Mutating a minibinder against a SUF system NifU family protein

An acidic protein surface poses a chemical problem: its carboxylates are comfortable in water, and a binder that covers them must compensate for the water it displaces. Here, aspartates and glutamates lie beside a small hydrophobic patch on the SUF system NifU family Fe-S cluster assembly protein from Acholeplasmataceae. All structures and binding effects described here are inferred by computation, not observed in experiments.

The target sequence, possibly one domain of the protein: MDKLRNLYQTVIMDHYRNPYNKGLKGYPKVHLKNPACGDDITIEAKVNNGVIETINHNGTGCSICCASASMLCLLMEGKTVEFARKEINKFYNLVQGKDGDYESLGDANSLSGVASFPARIRCATISWKALEMVLEGDLDEEREI

The starting binder, 70 residues long: PTFAQLRQRLRIAAHLILRLLERVERRDPGHRRRRAEIRRALEGYLRRVERARTIEALARLDDEPLPEVQ

Modelled complex:
Amino acid sequence: MDKLRNLYQTVIMDHYRNPYNKGLKGYPKVHLKNPACGDDITIEAKVNNGVIETINHNGTGCSICCASASMLCLLMEGKTVEFARKEINKFYNLVQGKDGDYESLGDANSLSGVASFPARIRCATISWKALEMVLEGDLDEEREI
Amino acid sequence: PTFAQLRQRLRIAAHLILRLLERVERRDPGHRRRRAEIRRALEGYLRRVERARTIEALARLDDEPLPEVQ
Repeated sequence: MDKLRNLYQTVIMDHYRNPYNKGLKGYPKVHLKNPACGDDITIEAKVNNGVIETINHNGTGCSICCASASMLCLLMEGKTVEFARKEINKFYNLVQGKDGDYESLGDANSLSGVASFPARIRCATISWKALEMVLEGDLDEEREI
Repeated sequence: PTFAQLRQRLRIAAHLILRLLERVERRDPGHRRRRAEIRRALEGYLRRVERARTIEALARLDDEPLPEVQ
């Protein structure tokens, strides 16, 4: 199990250091803050005909928050809104330690260990919540969670 | 954890390693032959696991009771 934990940490750090899709291009967005750990994340998406054509992130925060945003963008680019809503709910179940079929979450599976650290669950989920709000059209200027 | 949960964790881990190897290969192409050997082994493992899941699914169908006919 130590080797599996090391693999997860390696994947998290790789996303943190080499993030996918970092940088906003001016599409509809949601900006969320987690004041408890200082996370500050923005998710934007361009949706056309029910497909997430483009998804990007920007922000600052802990390695878990930043890596999670990168994993989210990698997973969701080119996917349907329906797929994204389903996977967001799967991700919430994953980080809560629930049993399930999580293979479709791809690299985000490396975050499953946060279930043992409830203080880190908000770090892991803040970007996924921001995307959920983008997809529902809830484009608030700035919100704390 | 159950045997099924352990098998899922192993499949997920194999996929994580494969994606990580691909990203590292693009950034640092050194040791390409060794990484290709690891990739082939993981892909072979995943193919064998998928075949085993198919065989298990077919075995469960054989265990279902037949509908009554009159």

The binder initially meets the target mainly through its first helix. Each new design is made from, and compared with, the best one so far, called the incumbent.

The first design combines Gln8Ser and Arg19Lys in that helix. Binder Gln8 hydrogen bonds to the backbone of target Gly100 and Tyr102 and rests against Glu103, while binder Arg19 touches target Gly106 and forms a salt bridge with Asp107. Predicted affinity is much lower, and no reliable binding arrangement emerges. The shorter side chains may fall short of their partners, though neither mutation can be blamed individually.

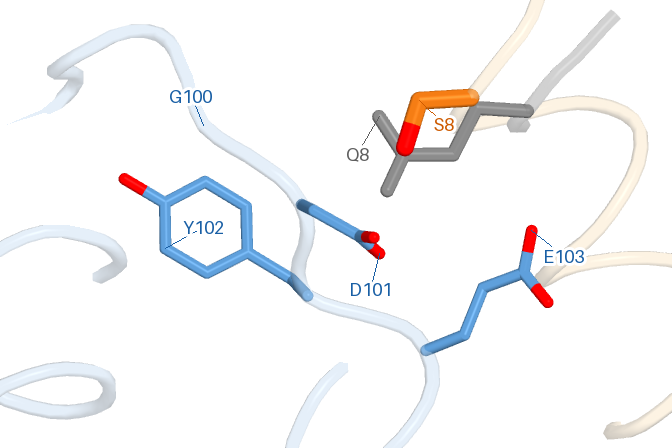
Gln8Ser overlaid on the earlier pose near target Gly100, Asp101, Tyr102 and Glu103, with the old side chain gray, the new one orange and target residues blue. In every panel, a dashed line is a polar contact in that particular model; some don't hold up in repeat predictions, and the text doesn't count them.

Ala13Leu enlarges a first-helix residue that only grazes target Leu4 and Leu7. This is predicted to be very harmful, leaving the binder's placement uncertain. Although the neighbors are hydrophobic, there may be too little room for a larger side chain.

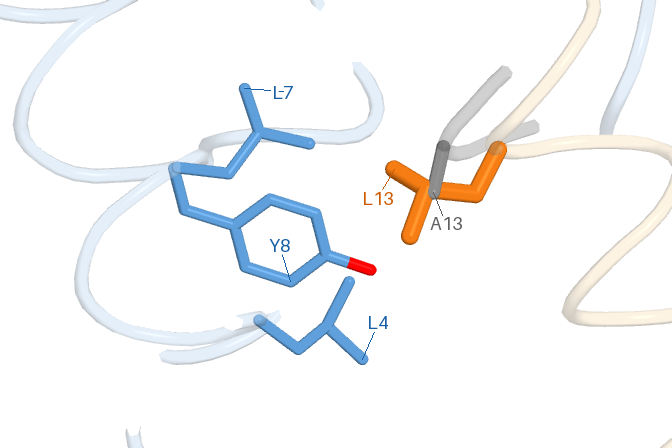
Ala13Leu overlaid on the earlier pose, with target Leu4, Leu7 and Tyr8.

Ile12Tyr changes the adjacent binder residue, which lies against target Glu103 and Asn109. The modelled interface improves greatly, and this design becomes the incumbent. The tyrosine keeps those contacts, leans on target Tyr102, and hydrogen bonds to Asp101 and the backbone of Tyr102 and Glu103. A polar group may suit this edge of the site, although contacts also shift elsewhere, with binder Arg9 reaching target Leu4 and binder Leu16 reaching target Val11.

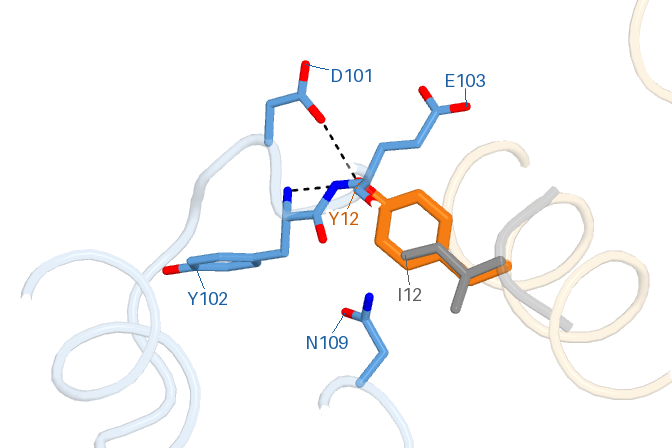
Ile12Tyr with target Asp101, Tyr102, Glu103 and Asn109.

Farther along the helix, Arg27Trp replaces a residue that forms a salt bridge with target Asp14 and touches Asn18. The mutation is predicted to diminish binding sharply. Tryptophan still meets Asn18 but cannot pair with the acid, suggesting that bulk is a poor substitute for charge here.

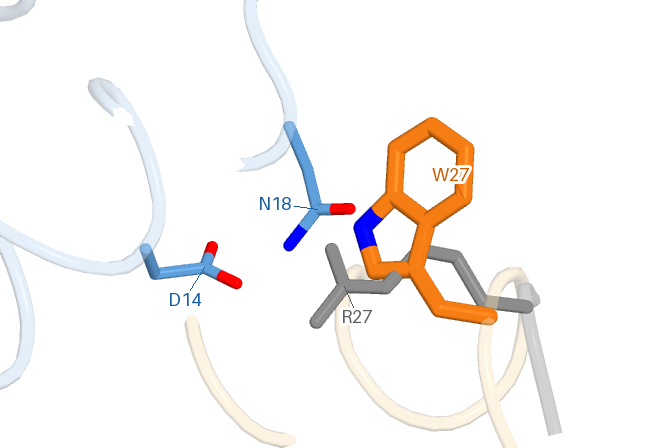
Arg27Trp with target Asp14 and Asn18.

Gln8Lys and Tyr12Lys come together. In the incumbent, binder Gln8 bonds to the backbone of target Gly100, and binder Tyr12 bonds to the target stretch from Asp101 to Glu103. Predicted affinity falls steeply, with no dependable model of the complex. Added positive charge apparently does not suffice, even beside acidic residues, though the separate effects are unknown.

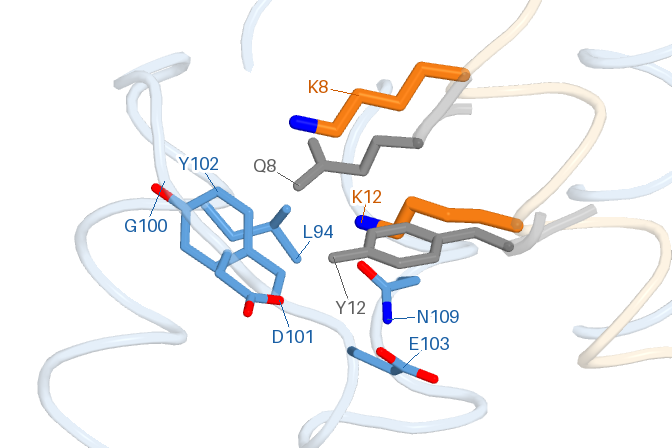
Tyr12Lys and Gln8Lys overlaid on the earlier pose, with target Leu94, Gly100 to Glu103, and Asn109.

Tyr12Asn exchanges that same tyrosine, with its hydrogen bonds and its contacts with target Tyr102, Glu103 and Asn109, for a small amide. The change is predicted to be helpful and is carried forward. Asparagine only brushes target Glu103 and Asn109, so the contacts do not explain the gain. The tyrosine's hydrogen bonds appear to be dispensable.

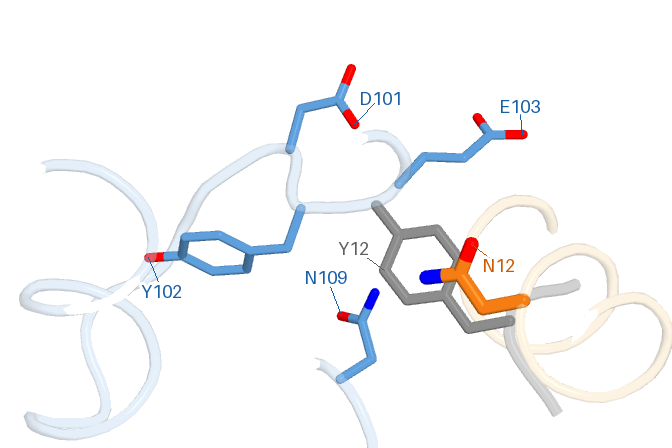
Tyr12Asn with target Asp101, Tyr102, Glu103 and Asn109.

The next design pairs Asn12Ile, at that lightly engaged position, with Ile17Glu, where the binder's first helix rests on target Leu7. The pair is predicted to be very harmful, and the binder has no convincing placement. A carboxylate probably fits poorly against leucine, but restoring isoleucine at binder position 12 also undoes the earlier gains.

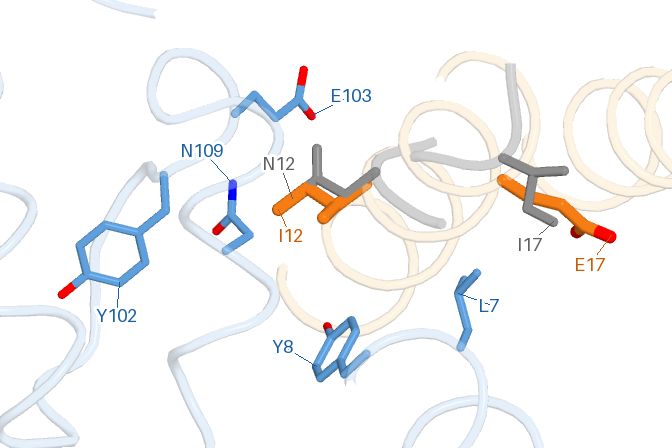
Asn12Ile and Ile17Glu with target Leu7, Tyr8, Tyr102, Glu103 and Asn109.

Leu20Gly and Val24Ser trim two first-helix residues near target Asp14, which the leucine contacts and the valine scarcely reaches. The modelled interface deteriorates severely. The binder sits differently, with its Gly20 skimming target Gly106 and Asp107 and its Ser24 against target Leu74. Lost packing and glycine's tendency to loosen helices could both contribute.

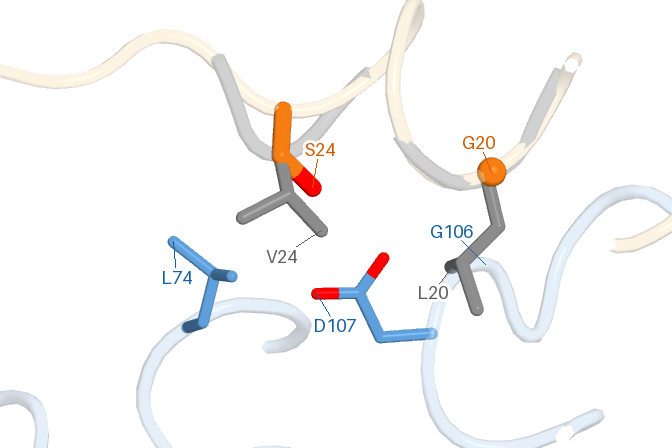
Leu20Gly and Val24Ser with target Leu74, Gly106 and Asp107, the old binder overlaid on the new pose.

Gln8Arg accompanies Ile17Leu. In the current incumbent, binder Gln8 hydrogen bonds to target Asp101, and binder Ile17 contacts target Leu7. Together the mutations are predicted to be harmless but bring no gain, so the incumbent stays. The arginine touches target Asp101 and forms a salt bridge with Asp99, while the leucine still meets Leu7. Each may simply trade one adequate interaction for another.

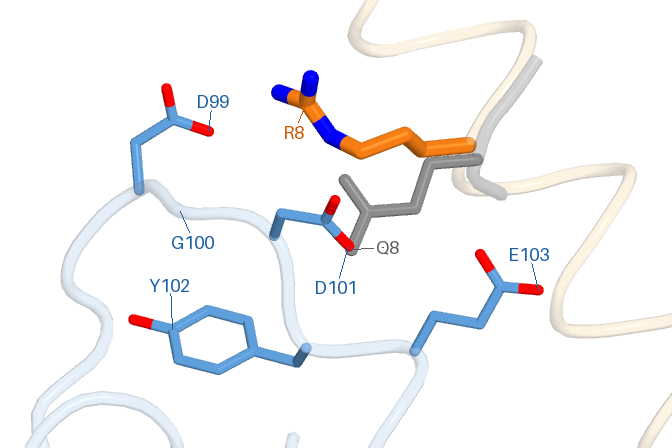
Gln8Arg with target Asp99 through Glu103.

Asn12Arg puts a long, positive side chain where the binder lightly touches target Glu103 and Asn109. Predicted affinity is far lower. The arginine lies against Asn109 without forming a salt bridge, so its charge may lose some hydration without compensation.

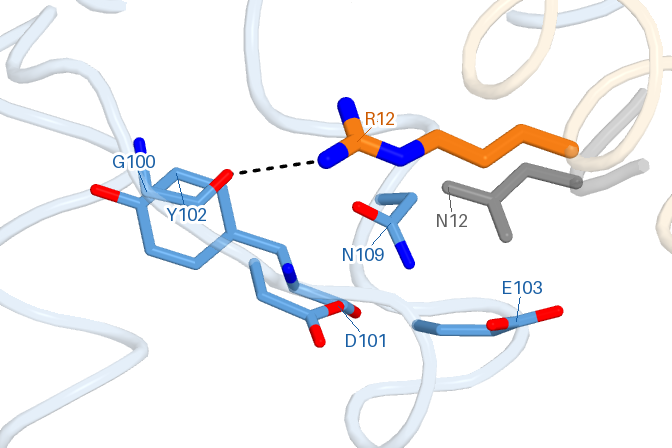
Asn12Arg with target Gly100 through Glu103 and Asn109.

Gln5Glu is combined with Asn12Ile. Early in the first helix, binder Gln5 just reaches target Asp99, while binder Asn12 grazes target Glu103 and Asn109. This design is predicted to diminish binding greatly. Isoleucine regains closer contact with Glu103 and Asn109, and the glutamate sits near Asp99. Repulsion between the acids is plausible, but the reversal at position 12 could also account for the loss.

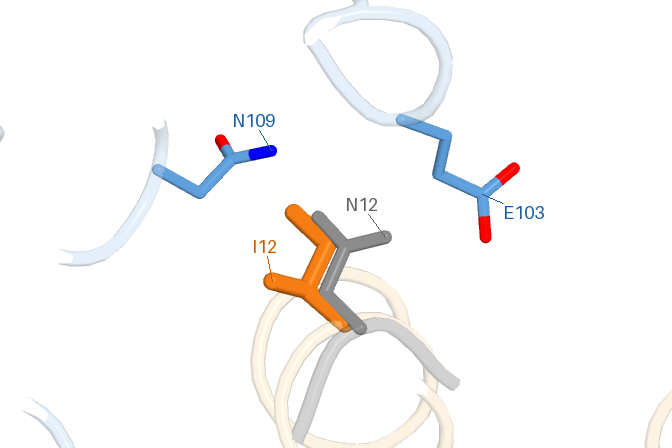
Asn12Ile with target Glu103 and Asn109.

Leu6Phe alters a first-helix residue that has no lasting contact with the target. Predicted affinity is essentially unchanged, and the mutation is not kept. Binder Leu66 gains contact with target Leu7, but the phenylalanine itself stays uninvolved, which probably explains the tolerance.

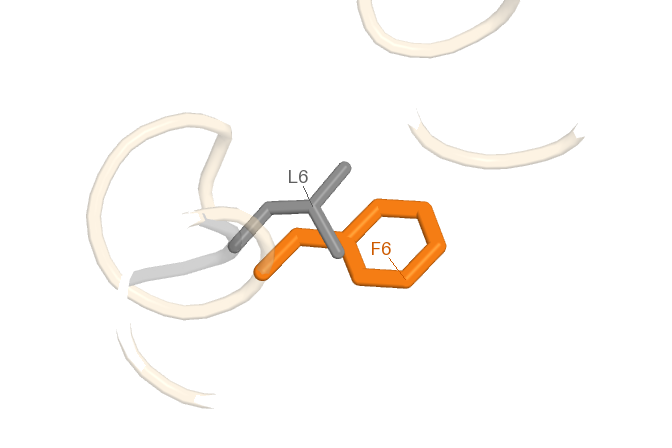
Leu6Phe, with no target residue near enough to draw.

Asn12Ile now comes with Glu43Arg. Binder Asn12 brushes target Glu103 and Asn109, whereas Glu43, in the binder's second helix, has no consistent target partner. The combination is predicted to boost binding and becomes the incumbent. Isoleucine settles against Glu103 and Asn109, and binder Gln8 regains its contact with target Glu103 and its bond to the Tyr102 backbone.

Because position 12 is back to its original residue, this design differs from the start only by Glu43Arg, and that comparison isolates a large predicted benefit. Direct contacts do not explain it, since binder Arg43 has no regular partner on the target either. Replacing a negative charge with a positive one may improve long-range attraction to the acidic site, or it may stabilize the binder's own fold.

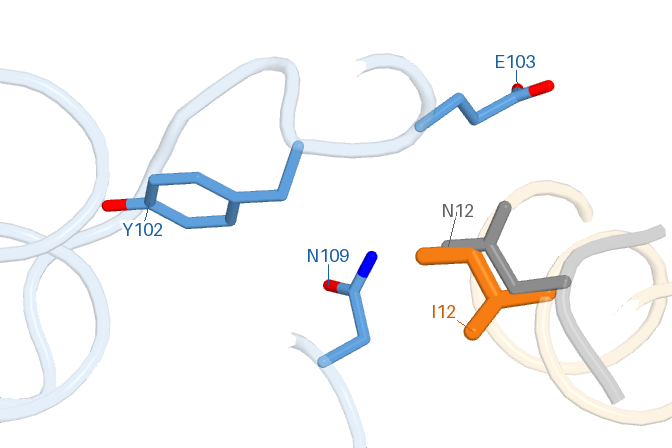
Asn12Ile with target Tyr102, Glu103 and Asn109.

Gln5Arg replaces a glutamine that now hydrogen bonds to target Asp99. It is predicted to be strongly harmful, and the complex can no longer be modelled with confidence. Arginine could in principle pair with aspartate, but its length may not suit the spacing here.

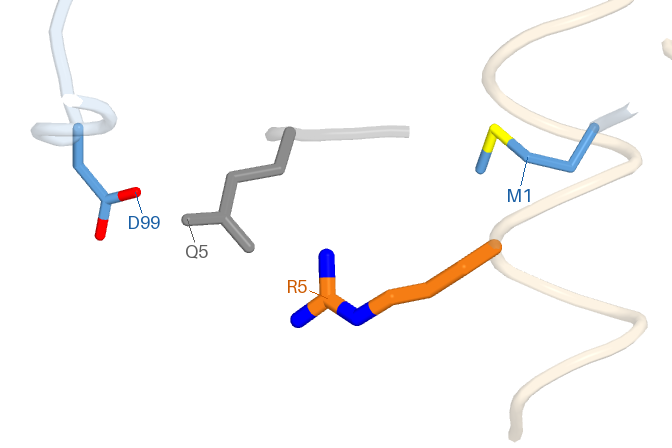
Gln5Arg overlaid on the earlier pose, with target Met1 and Asp99.

Thr2Ser, in the binder's opening loop, and Arg51Ala, in its second helix, both change residues without persistent target contacts. The modelled interface deteriorates greatly. The binder shifts, its Ala51 meets target Tyr8, and its Gln5 loses the bond to target Asp99. Reduced positive charge might be involved, but the two mutations cannot be separated.

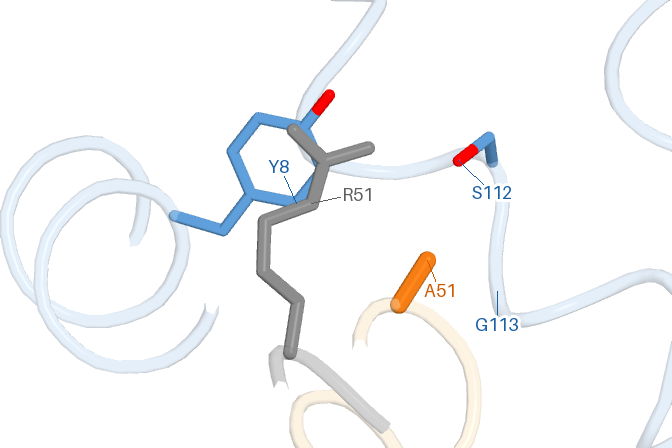
Arg51Ala with target Tyr8, Ser112 and Gly113, the old binder overlaid on the new pose.

Arg27Ala cuts back the side chain that pairs with target Asp14 and lies against Asn18. Much lower affinity is predicted. Alanine holds neither partner, and although binder Arg23 gains contacts with target Asp14 and Tyr20, it leaves His15. As with tryptophan, the missing salt bridge is the likely cost.

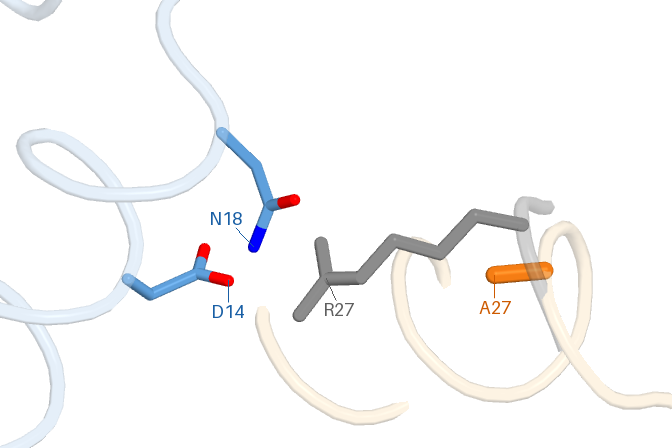
Arg27Ala with target Asp14 and Asn18.

Arg19Pro changes the mid-helix residue that touches target Gly106 and pairs with Asp107. Predicted binding weakens drastically, and no trustworthy placement remains. Proline lacks both the charge and the backbone amide hydrogen that a helix uses, so it probably distorts the helix as well as removing the salt bridge.

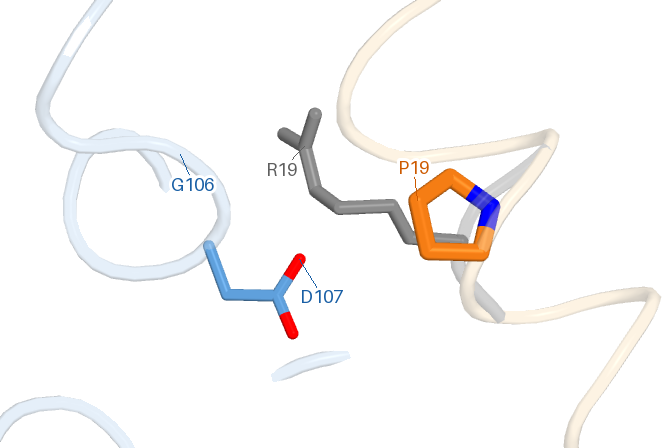
Arg19Pro with target Gly106 and Asp107.

Arg27Leu puts a medium-sized hydrophobic residue in place of the arginine that engages target Asp14 and Asn18. The mutation is predicted to be harmful. Leucine makes only glancing contact with both, while binder Leu20 gains contact with target Thr10 and Val11. That packing may soften the loss, but small, medium and large neutral replacements all point to a need for charge at position 27.

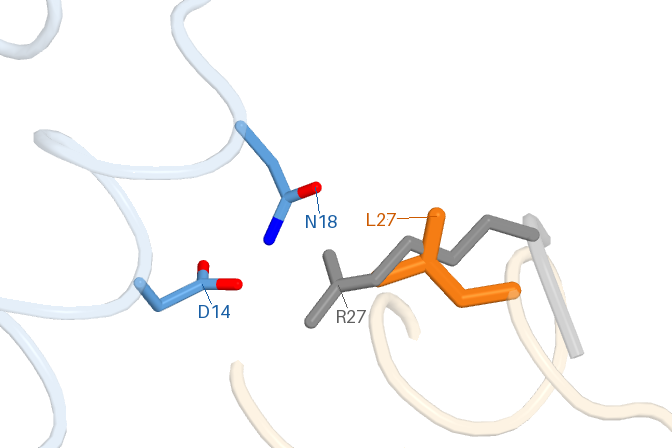
Arg27Leu with target Asp14 and Asn18.

Ala13Tyr is paired with Leu20Ser. Binder Ala13 lies at the fringe of target Leu4 and Leu7, and binder Leu20 rests on target Asp14. The modelled interface deteriorates sharply. Tyrosine presses against target Leu4, Leu7 and Tyr8, while serine hardly reaches Val11. The binder's Arg9 and Arg23 lose contact with target Leu4 and His15, respectively. Crowding at position 13 and lost packing at position 20 would both fit the earlier designs.

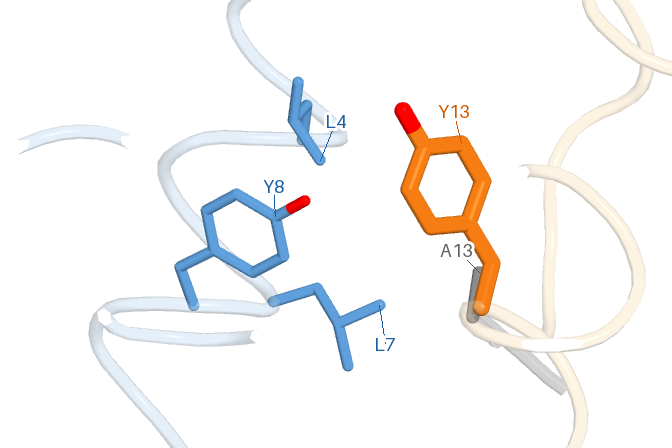
Ala13Tyr with target Leu4, Leu7 and Tyr8.

The best design overall is the one produced by Asn12Ile with Glu43Arg. Its predicted affinity is far higher than that of the start, its interface is modelled with confidence, and its only net mutation is Glu43Arg.

Its sequence: PTFAQLRQRLRIAAHLILRLLERVERRDPGHRRRRAEIRRALRGYLRRVERARTIEALARLDDEPLPEVQ

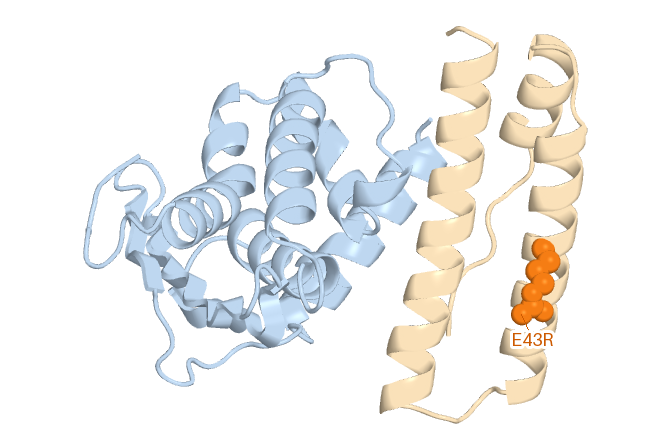
The whole final complex, with the target pale blue, the binder pale orange and the Glu43Arg side chain as orange spheres.

Against this target, the predictions favor an unbroken helix with hydrophobic residues in the middle of its binding face and arginines placed to meet the acids. Binder Leu16 covers target Leu7, Tyr8 and Val11, binder Ile17 also meets target Leu7, and binder Leu20 rests on target Asp14. Salt bridges join binder Arg11 to target Glu103, binder Arg19 to target Asp107, and binder Arg23 and Arg27 to target Asp14, with the clearest evidence of importance for Arg27. Binder Gln5 and Gln8 supply neutral hydrogen bonds to target Asp99 and the nearby backbone, while the binder's C-terminal segment holds target Lys3.

At binder position 12, the predictions prefer asparagine, then tyrosine, to isoleucine in the starting background, although neither has been tested alongside Arg43. They favor a small residue at position 13, and arginine over glutamate at position 43, outside the contact surface. They disfavor arginine at positions 5 and 12, neutral replacements for Arg27 and proline within the helix. Less certainly, because the evidence comes from paired mutations, they also disfavor acids at positions 5 and 17 and a very small side chain at position 20.